Nanobody replacements against a HIT domain-containing protein

The starting design was a 112-residue nanobody modelled against a HIT domain-containing protein from Alphaproteobacteria. All structures and binding outcomes here were computed, and none was measured.

Target sequence: MSAQRQAHKFFLDARIEADTINVAKLALCQIRLMNDCRFPWLVLVPQRRDATEIFDLKQEDQSICYQEISLISRMLKQATGCDKINIAAFGNMVPQLHIHIVARNQTDPAWPDSAIGFGTREAYTPDAAAAMVTKIRQVIGTSH

Starting nanobody: EVQLVESGGGLVQAGGSLRLSCVASGITLEDSINAWYRQPPGNERDWVATIFGSYKLYADSVKGRFTVSRDNAKNTLYLQMNSLEPEDTATYYCWDLDHKIWGQGTLVTVSS

A model of the two together, with the target as the first chain:
């Protein structure tokens, strides 16, 4: 698939959709909340067809992607007051390019290890999910 | 004292243009995340646009018509509003995320 076709028809991987809750769309990435209430955890998905690696994005999109990661990281830290932001991309199970941004506290259950792959995810209740999404949207200031 | 002060609001006919300004004092806008919001009469405050360095993002309702910018030398945030429509009638507020402060607002009225 050519890089040119990435801009025309993007489809979110069904596994990402099943594991996350919609939050917002930015210029390049859609922002999703990982359905794991143990960690405030966002997943950024660059909306380009057939992207599996950062370098599959055009140069201008790579720059936009980095700016959106930086923007969302700052906003998540402000929203949560966390000790640290973790940023990682893992594609061994779901190859579609997606970036994890996780708010970490020294008291969280995985500290100091990665939250990704730690233990068993604990789904939000519907009310808790709505509250978290509202909180994030208020800080981001974007429509969804 | 830390303030954001909006200006440039007023009455304008549909299809017209206005430029809003937001002057910051007591803080520096450079390297901050800044945004414009608007509150239509009797409604909730809605997000309009965000600027962070060279990155700009717009609400769908204003894309192509509004432009956010910042002049760091003047410590001023701008909103250029073109092709104004009656639904753009609102009090416009500037916001600084990093310092968590709002301006007092400037009223824009778009007549049909």
């Amino acid at each position: 698939m050519s890089a040119q076709r990435q801009a025309h028809k993007f489809f979110l991987d069904a596994r990402i959709e099943a594991d996350t809750i919609n939050v917002a769309k930015l210029a390049l990435c859609q922002i999703r909340l990982m359905n794991d209430c143990r960690f405030p955890w966002l997943v950024l998905v660059p909306q380009r067809r057939d992207a599996t690696e950062i370098f599959d994005l055009k140069q201008e999109d790579q720059s936009i992607c980095y700016q959106e990661i930086s923007l969302i990281s700052r906003m998540l830290k402000q929203a949560t007051g966390c000790d640290k932001i973790n940023i990682a991309a893992f594609g061994n199970m779901v190859p579609q390019l997606h970036i994890h941004i996780v708010a970490r506290n020294q008291t969280d259950p995985a500290w100091p290890d990665s939250a990704i792959g730690f233990g068993t995810r604990e789904a939000y209740t519907p009310d808790a999910a709505a509250a978290m999404v509202t909180k994030i949207r208020q800080v981001i200031g974007t429509s969804h | 004292e830390v303030q954001l002060v909006e200006s440039g609001g007023g009455l304008v006919q549909a299809g017209g243009s206005l430029r809003l300004s937001c002057v910051a004092s007591g803080i520096t806008l450079e390297d901050s995340i800044n945004a414009w919001y608007r509150q239509p009469p009797g409604n909730e405050r809605d997000w309009v646009a965000t600027i962070f360095g060279s990155y700009k993002l717009y609400a769908d309702s204003v894309k192509g018509r509004f432009t956010v910018s910042r002049d760091n030398a003047k410590n001023t945030l701008y909103l250029q509003m073109n092709s104004l429509e009656p639904e753009d009638t609102a009090t416009y507020y500037c916001w600084d995320l990093d310092h968590k402060i709002w301006g007092q607002g400037t009223l824009v009225t778009v007549s049909s």

Residues are numbered sequentially along each chain, without an antibody numbering scheme. The nanobody sat across a helical stretch of the target, from Gln67 to Gln78, and reached the neighbouring loops. In CDR1, its Ile33 rested on target Leu71, Arg74 and Met75. In CDR2, Phe52 also covered Leu71 and Arg74, Tyr55 lay between the helix and target Ala27, and Leu57 met the loops. CDR3 placed Leu97 against target Gln78 and Val139 and paired Asp98 with Arg74, while framework Trp47 touched target Gly141 and Thr142. Each trial made replacements in the nanobody and was compared with the baseline, the best design up to that point.

Trial 1. The replacements were glycine 53 to asparagine in CDR2 and leucine 97 to phenylalanine in CDR3. Gly53 had no lasting target contact, while Leu97 touched target Gln78 and Val139. Versus the baseline, the pair was predicted to bind better, and both were carried forward. Phe97 added target Arg74 and Met75 to leucine's contacts, Asn53 grazed Gln67, and the nanobody's Trp47 lost its hydrogen bond to the Gly141 backbone. The larger ring plausibly covered more of the helix, though neither replacement was tested alone.

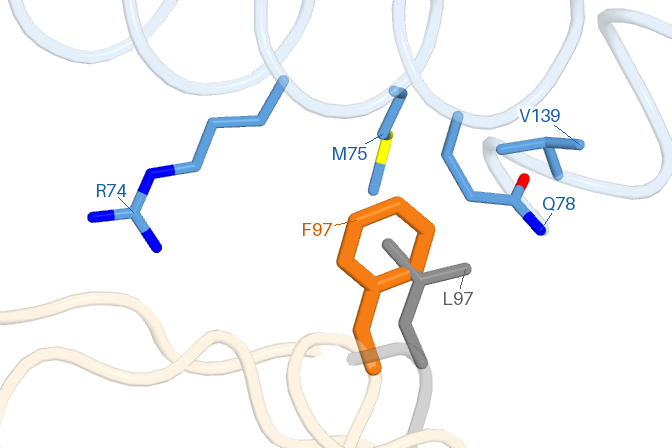
Leucine 97 to phenylalanine, with the old side chain gray, the new one orange, and target Arg74, Met75, Gln78 and Val139 blue. The close-ups each come from a single predicted structure, whose polar contacts are dashed; the text follows the consensus of the predictions, so the two can differ.

Trial 2. This trial combined tyrosine 55 to threonine with lysine 100 to proline in CDR3. Tyr55 lay against target Ala27, Gln67, Glu68 and Leu71, hydrogen bonding to Glu68 and the Ala27 backbone, and through its own backbone to Gln67. Lys100 touched target Gln78. As a variant of the baseline, this was a far weaker predicted binder. Thr55 only brushed Gln67 and Leu71, Pro100 made no stable contact, and the nanobody's Ser54 lost its hydrogen bond to Gln67. Threonine was probably too short to bridge loop and helix, though proline may also have contributed.

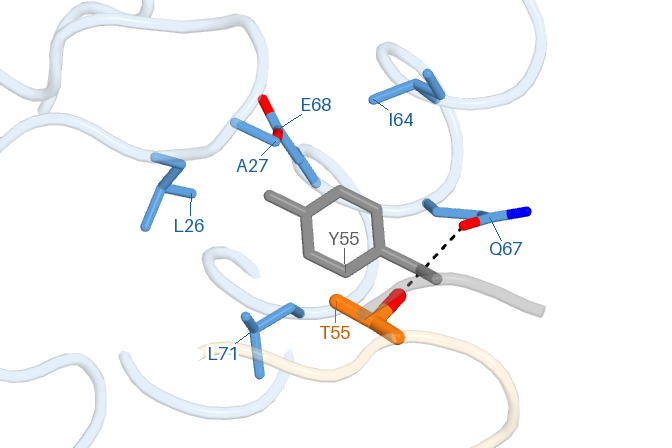
Tyrosine 55 to threonine, with target Ala27, Gln67, Glu68 and Leu71.

Trial 3. The sole replacement was tyrosine 55 to phenylalanine, removing the hydroxyl from the ring lying between target Ala27 and Glu68. With it, affinity was expected to fall steeply. The variant could not be placed reliably on the target. Since only the hydroxyl differed, its hydrogen bonds to Glu68 and the Ala27 backbone were likely central to holding CDR2 in place.

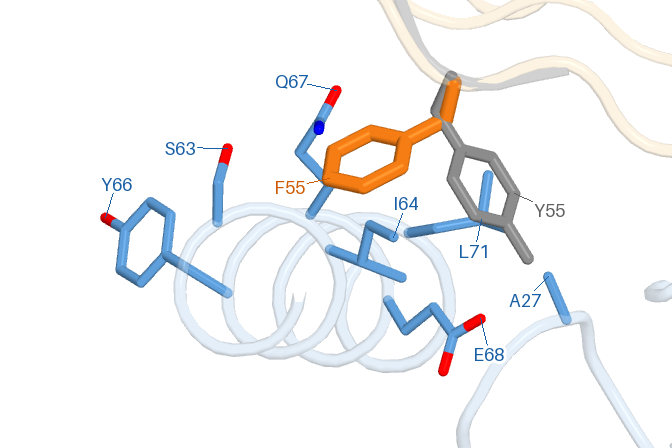
Tyrosine 55 to phenylalanine, overlaid on the earlier design's pose, with target Ala27, Gln67, Glu68 and Leu71.

Trial 4. Serine 54 to tyrosine and leucine 57 to tyrosine were made together in CDR2. Ser54 hydrogen bonded to target Gln67, and Leu57 rested on target Leu26 and Ala27. The modelled complex was likely much looser than with the baseline. No dependable binding arrangement emerged. The added rings may have crowded this part of the interface, but their separate effects were unknown.

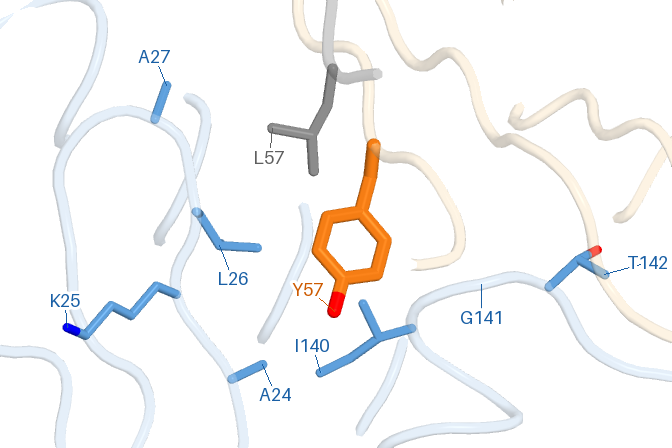
Leucine 57 to tyrosine, with target Lys25, Leu26, Ala27 and Thr142.

Trial 5. The replacements were phenylalanine 52 to glutamate and leucine 57 to histidine. Phe52 covered target Ser70, Leu71 and Arg74, while Leu57 met Leu26 and Ala27. In this model, the pair appeared to leave the nanobody much worse at binding. Glu52 formed a salt bridge with Arg74, and His57 touched Leu26 and hydrogen bonded to the target's Lys25 backbone. However, the hydrogen bonds from nanobody Asp31 to Arg74 and from Tyr55 to Ala27 disappeared. The new polar contacts apparently could not repay these losses and the missing nonpolar cover.

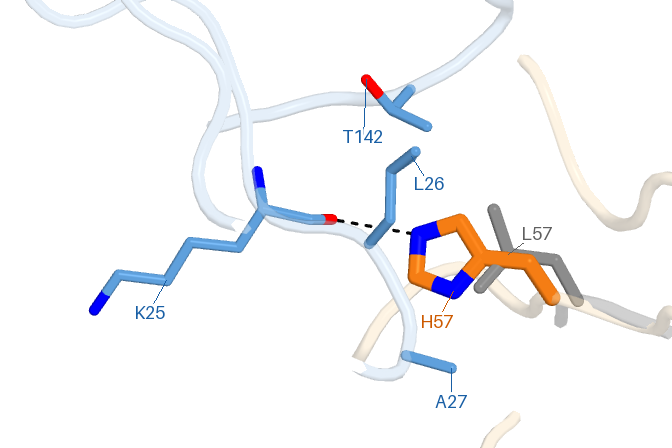
Leucine 57 to histidine, with target Lys25, Leu26, Ala27 and Thr142.

Trial 6. Tyrosine 55 to threonine was paired with alanine 59 to leucine, also in CDR2. Tyr55 linked target Ala27 to Gln67 and Glu68, whereas Ala59 had no regular target contact. Versus the baseline, this variant was predicted to bind far worse. Its position on the target was uncertain. Losing the tyrosine could account for that, so little was learned about Leu59.

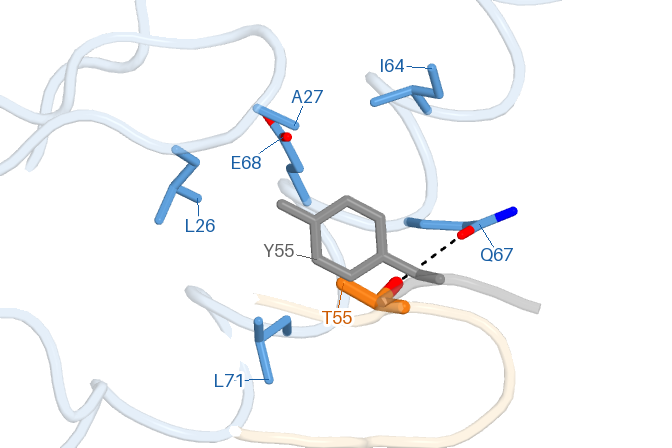
Tyrosine 55 to threonine, with target Leu26, Ala27, Gln67 and Glu68.

Trial 7. The replacement was isoleucine 33 to leucine in CDR1, where Ile33 touched target Leu71, Arg74 and Met75. As a variant of the baseline, this was a weaker predicted binder. Leu33 kept Leu71 and Met75 but no longer reached Arg74. These side chains share size and hydrophobicity, so isoleucine's branching close to the backbone probably suited the site better.

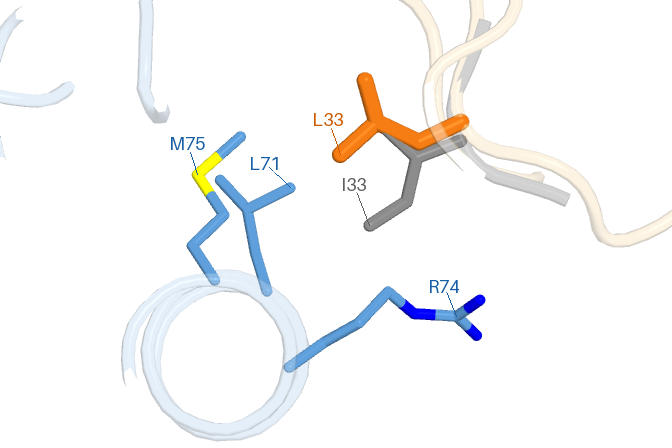
Isoleucine 33 to leucine, with target Leu71, Arg74 and Met75.

Trial 8. This trial joined isoleucine 33 to threonine with phenylalanine 52 to aspartate. Both original residues lay on target Leu71 and Arg74, with Ile33 extending to Met75 and Phe52 to Ser70. With these replacements, affinity was expected to drop sharply. The model found no convincing placement. Smaller, polar side chains likely left the hydrophobic surface around Leu71 poorly covered, although the cost could not be divided between them.

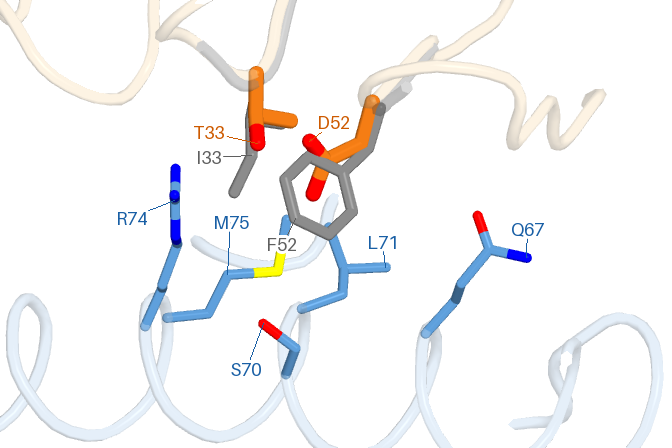
Isoleucine 33 to threonine and phenylalanine 52 to aspartate, overlaid on the earlier design's pose, with target Ser70, Leu71, Arg74 and Met75.

Trial 9. The replacement was asparagine 34 to leucine in CDR1, where Asn34 had no persistent target contact. The modelled complex was likely tighter than with the baseline, and Leu34 was carried forward. It made no persistent contact either. Elsewhere, nanobody Asp98 gained a hydrogen bond to target Gln78, while Phe97 lost touch with Arg74. Leucine may have adjusted packing within the nanobody, but the contacts did not establish a cause.

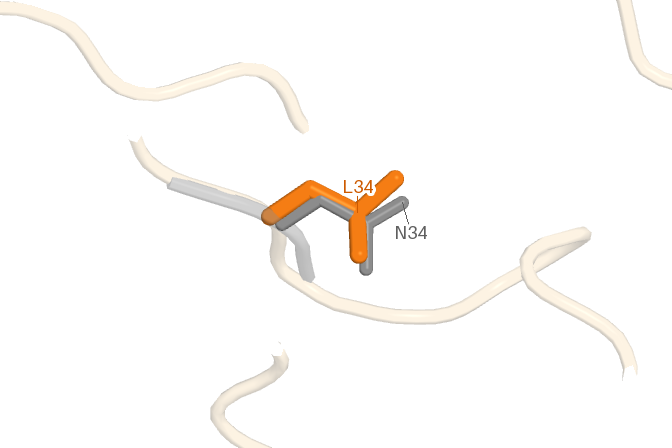
Asparagine 34 to leucine, with no target residue near enough to draw.

Trial 10. Tyrosine 55 to tryptophan was combined with phenylalanine 97 to serine. Tyr55 now touched target Ile64 alongside its earlier partners, and Phe97 rested on target Met75, Gln78 and Val139. In this model, the pair appeared to leave the nanobody far worse at binding. No reliable pose was obtained. Tryptophan lacks tyrosine's hydroxyl and serine offers little nonpolar surface, so either end of the interface could have suffered.

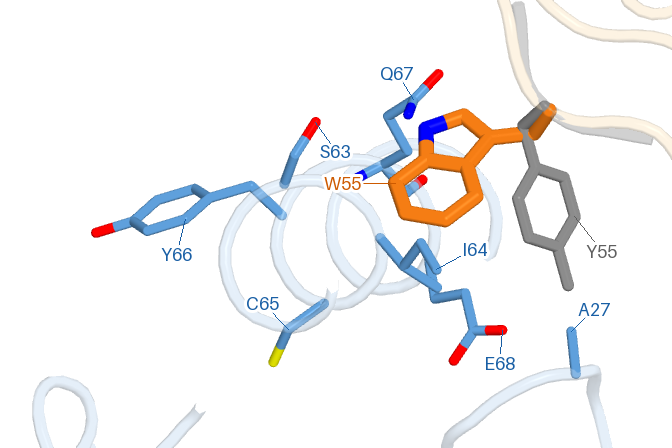
Tyrosine 55 to tryptophan, overlaid on the earlier design's pose, with target Ala27, Ile64, Gln67 and Glu68.

Trial 11. The replacements were serine 32 to lysine in CDR1 and aspartate 98 to tyrosine in CDR3. Ser32 skimmed target Arg74, while Asp98 formed a salt bridge with it and hydrogen bonded to Gln78. Versus the baseline, the variant was predicted to bind much worse. Neither new residue held a target contact. Removing a negative charge and adding a positive one near Arg74 probably spoiled the charge match.

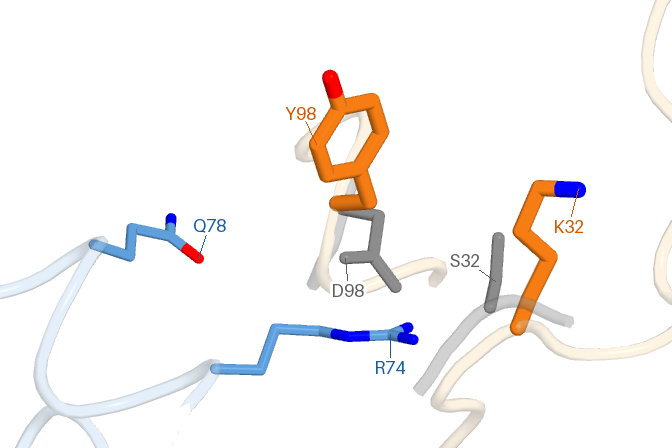
Serine 32 to lysine and aspartate 98 to tyrosine, with target Arg74 and Gln78.

Trial 12. Phenylalanine 52 to leucine accompanied aspartate 98 to histidine. Phe52 lay over target Ser70, Leu71 and Arg74, and Asp98 engaged Arg74 and Gln78. As a variant of the baseline, this was a much weaker predicted binder. It adopted no trustworthy pose. Histidine cannot supply aspartate's negative charge, and leucine lacks phenylalanine's broad face, so either change might have been responsible.

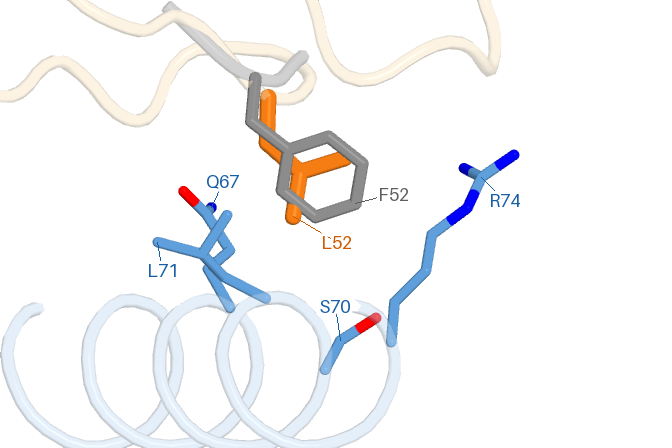
Phenylalanine 52 to leucine, with target Gln67, Ser70, Leu71 and Arg74.

Trial 13. Tyrosine 55 to tryptophan was tried alone, at the position hydrogen bonding to target Ala27, Gln67 and Glu68. With this replacement, affinity was expected to fall a long way. The model could not settle on a binding arrangement. Tryptophan is aromatic and can donate a hydrogen bond, but its bulk and geometry apparently could not reproduce the hydroxyl's role.

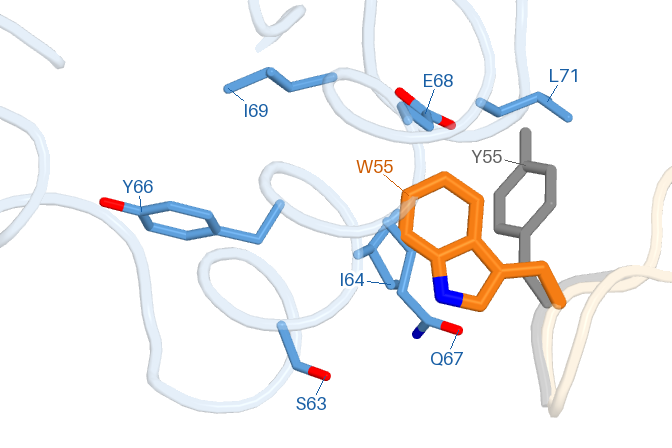
Tyrosine 55 to tryptophan, overlaid on the earlier design's pose, with target Ile64, Gln67, Glu68 and Leu71.

Trial 14. The replacement was lysine 56 to threonine in CDR2, where Lys56 had no sustained target contact. The modelled complex was likely about as tight as with the baseline, which stayed unchanged. Thr56 also stayed clear of the target. Nanobody Phe97 regained Arg74 and Lys100 touched Gln78, while Asp98 lost its hydrogen bond to Gln78. Position 56 seemed tolerant, probably because it lay outside the contact surface.

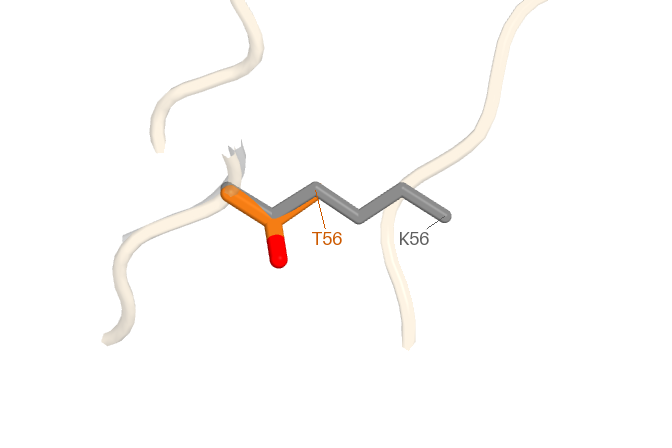
Lysine 56 to threonine, with no target residue within drawing distance.

Trial 15. Phenylalanine 52 to proline was made with tyrosine 55 to leucine. Phe52 covered the target helix around Leu71, and Tyr55 connected that helix to target Ala27. In this model, the pair appeared to leave the nanobody much poorer at binding. No credible placement was found. Both rings and the hydroxyl were gone, and proline may also have distorted CDR2.

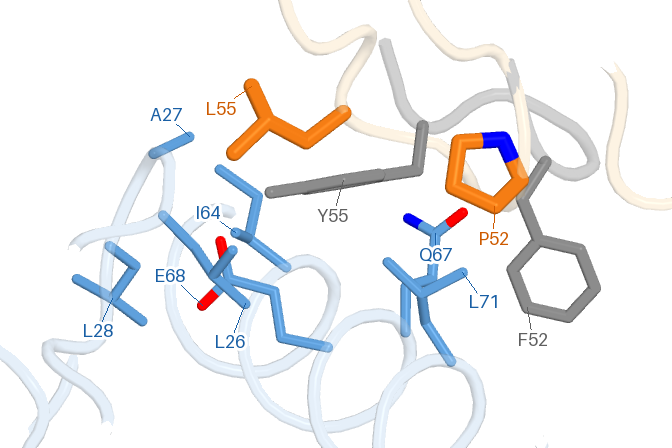
Phenylalanine 52 to proline and tyrosine 55 to leucine, overlaid on the earlier design's pose, with target Ala27, Gln67, Glu68 and Leu71.

Trial 16. Isoleucine 33 to leucine was tried again, now beside Leu34. Ile33 still touched target Leu71, Arg74 and Met75. Versus the baseline, the variant was predicted to bind far worse. Leu33 retained these partners, but nanobody Tyr55 lost Ile64, Leu57 lost Ala27, and Asp98 lost its hydrogen bond to Gln78. As in trial 7, branching seemed to matter, here perhaps by changing how the whole nanobody sat.

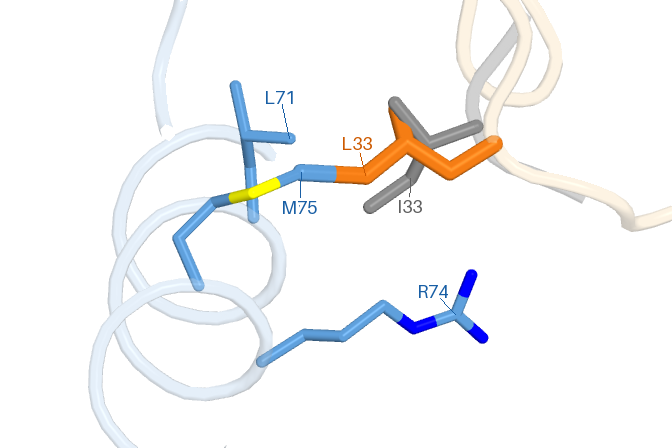
Isoleucine 33 to leucine, beside target Leu71, Arg74 and Met75.

Trial 17. The replacements were aspartate 31 to glycine in CDR1 and lysine 56 to threonine. Asp31 hydrogen bonded through its backbone to target Arg74, and Lys56 had no lasting contact. As a variant of the baseline, this was a stronger predicted binder, and both were kept. Gly31 preserved the backbone bond and Thr56 remained out of contact, while nanobody Tyr55 lost Leu71 and Asp98 lost its bond to Gln78. Since Thr56 alone had made little difference, glycine was the likelier contributor, perhaps by easing the loop's conformation. The contacts themselves did not explain the gain.

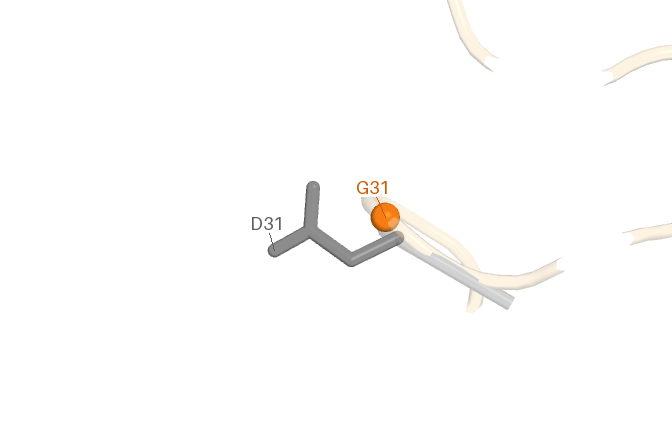
Aspartate 31 to glycine, with no target residue close enough to show.

The best design overall came from trial 17 and differed from the start by Gly31, Leu34, Asn53, Thr56 and Phe97. It was predicted to bind far better than the starting nanobody, with moderate confidence in the modelled interface.

Final nanobody: EVQLVESGGGLVQAGGSLRLSCVASGITLEGSILAWYRQPPGNERDWVATIFNSYTLYADSVKGRFTVSRDNAKNTLYLQMNSLEPEDTATYYCWDFDHKIWGQGTLVTVSS

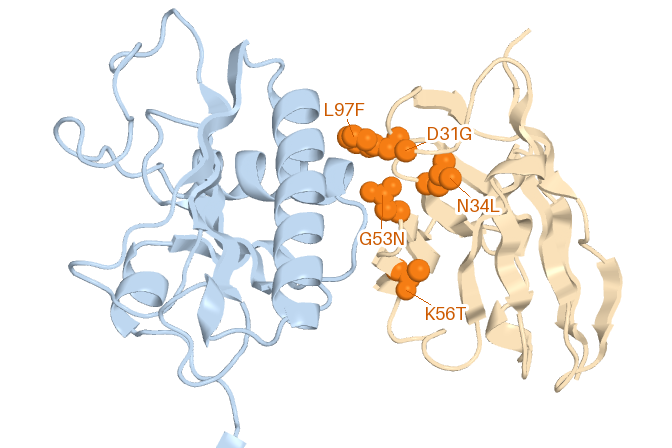
The final complex, with the target pale blue, the nanobody pale orange and side chains that differ from the start as orange spheres.

For this target, the predictions favored tyrosine at nanobody position 55, reaching target Glu68 and the Ala27 backbone, and isoleucine at 33, fitted against Leu71, Arg74 and Met75. Single replacements supported both choices. Evidence from paired replacements also favored phenylalanine at 52 over target Leu71, a large hydrophobic ring at 97 against Met75 and Val139, a negative charge at 98 facing Arg74, and leucine at 57 beside Leu26 and Ala27. Position 31 appeared to need only its backbone to engage Arg74, and leucine was preferred to asparagine at 34 despite lying outside the contact surface.

The predictions argued against losing the Tyr55 hydroxyl, changing the branching at 33, giving up the charge at 98, or trading nonpolar cover of the helix for polar side chains, even when a new salt bridge formed.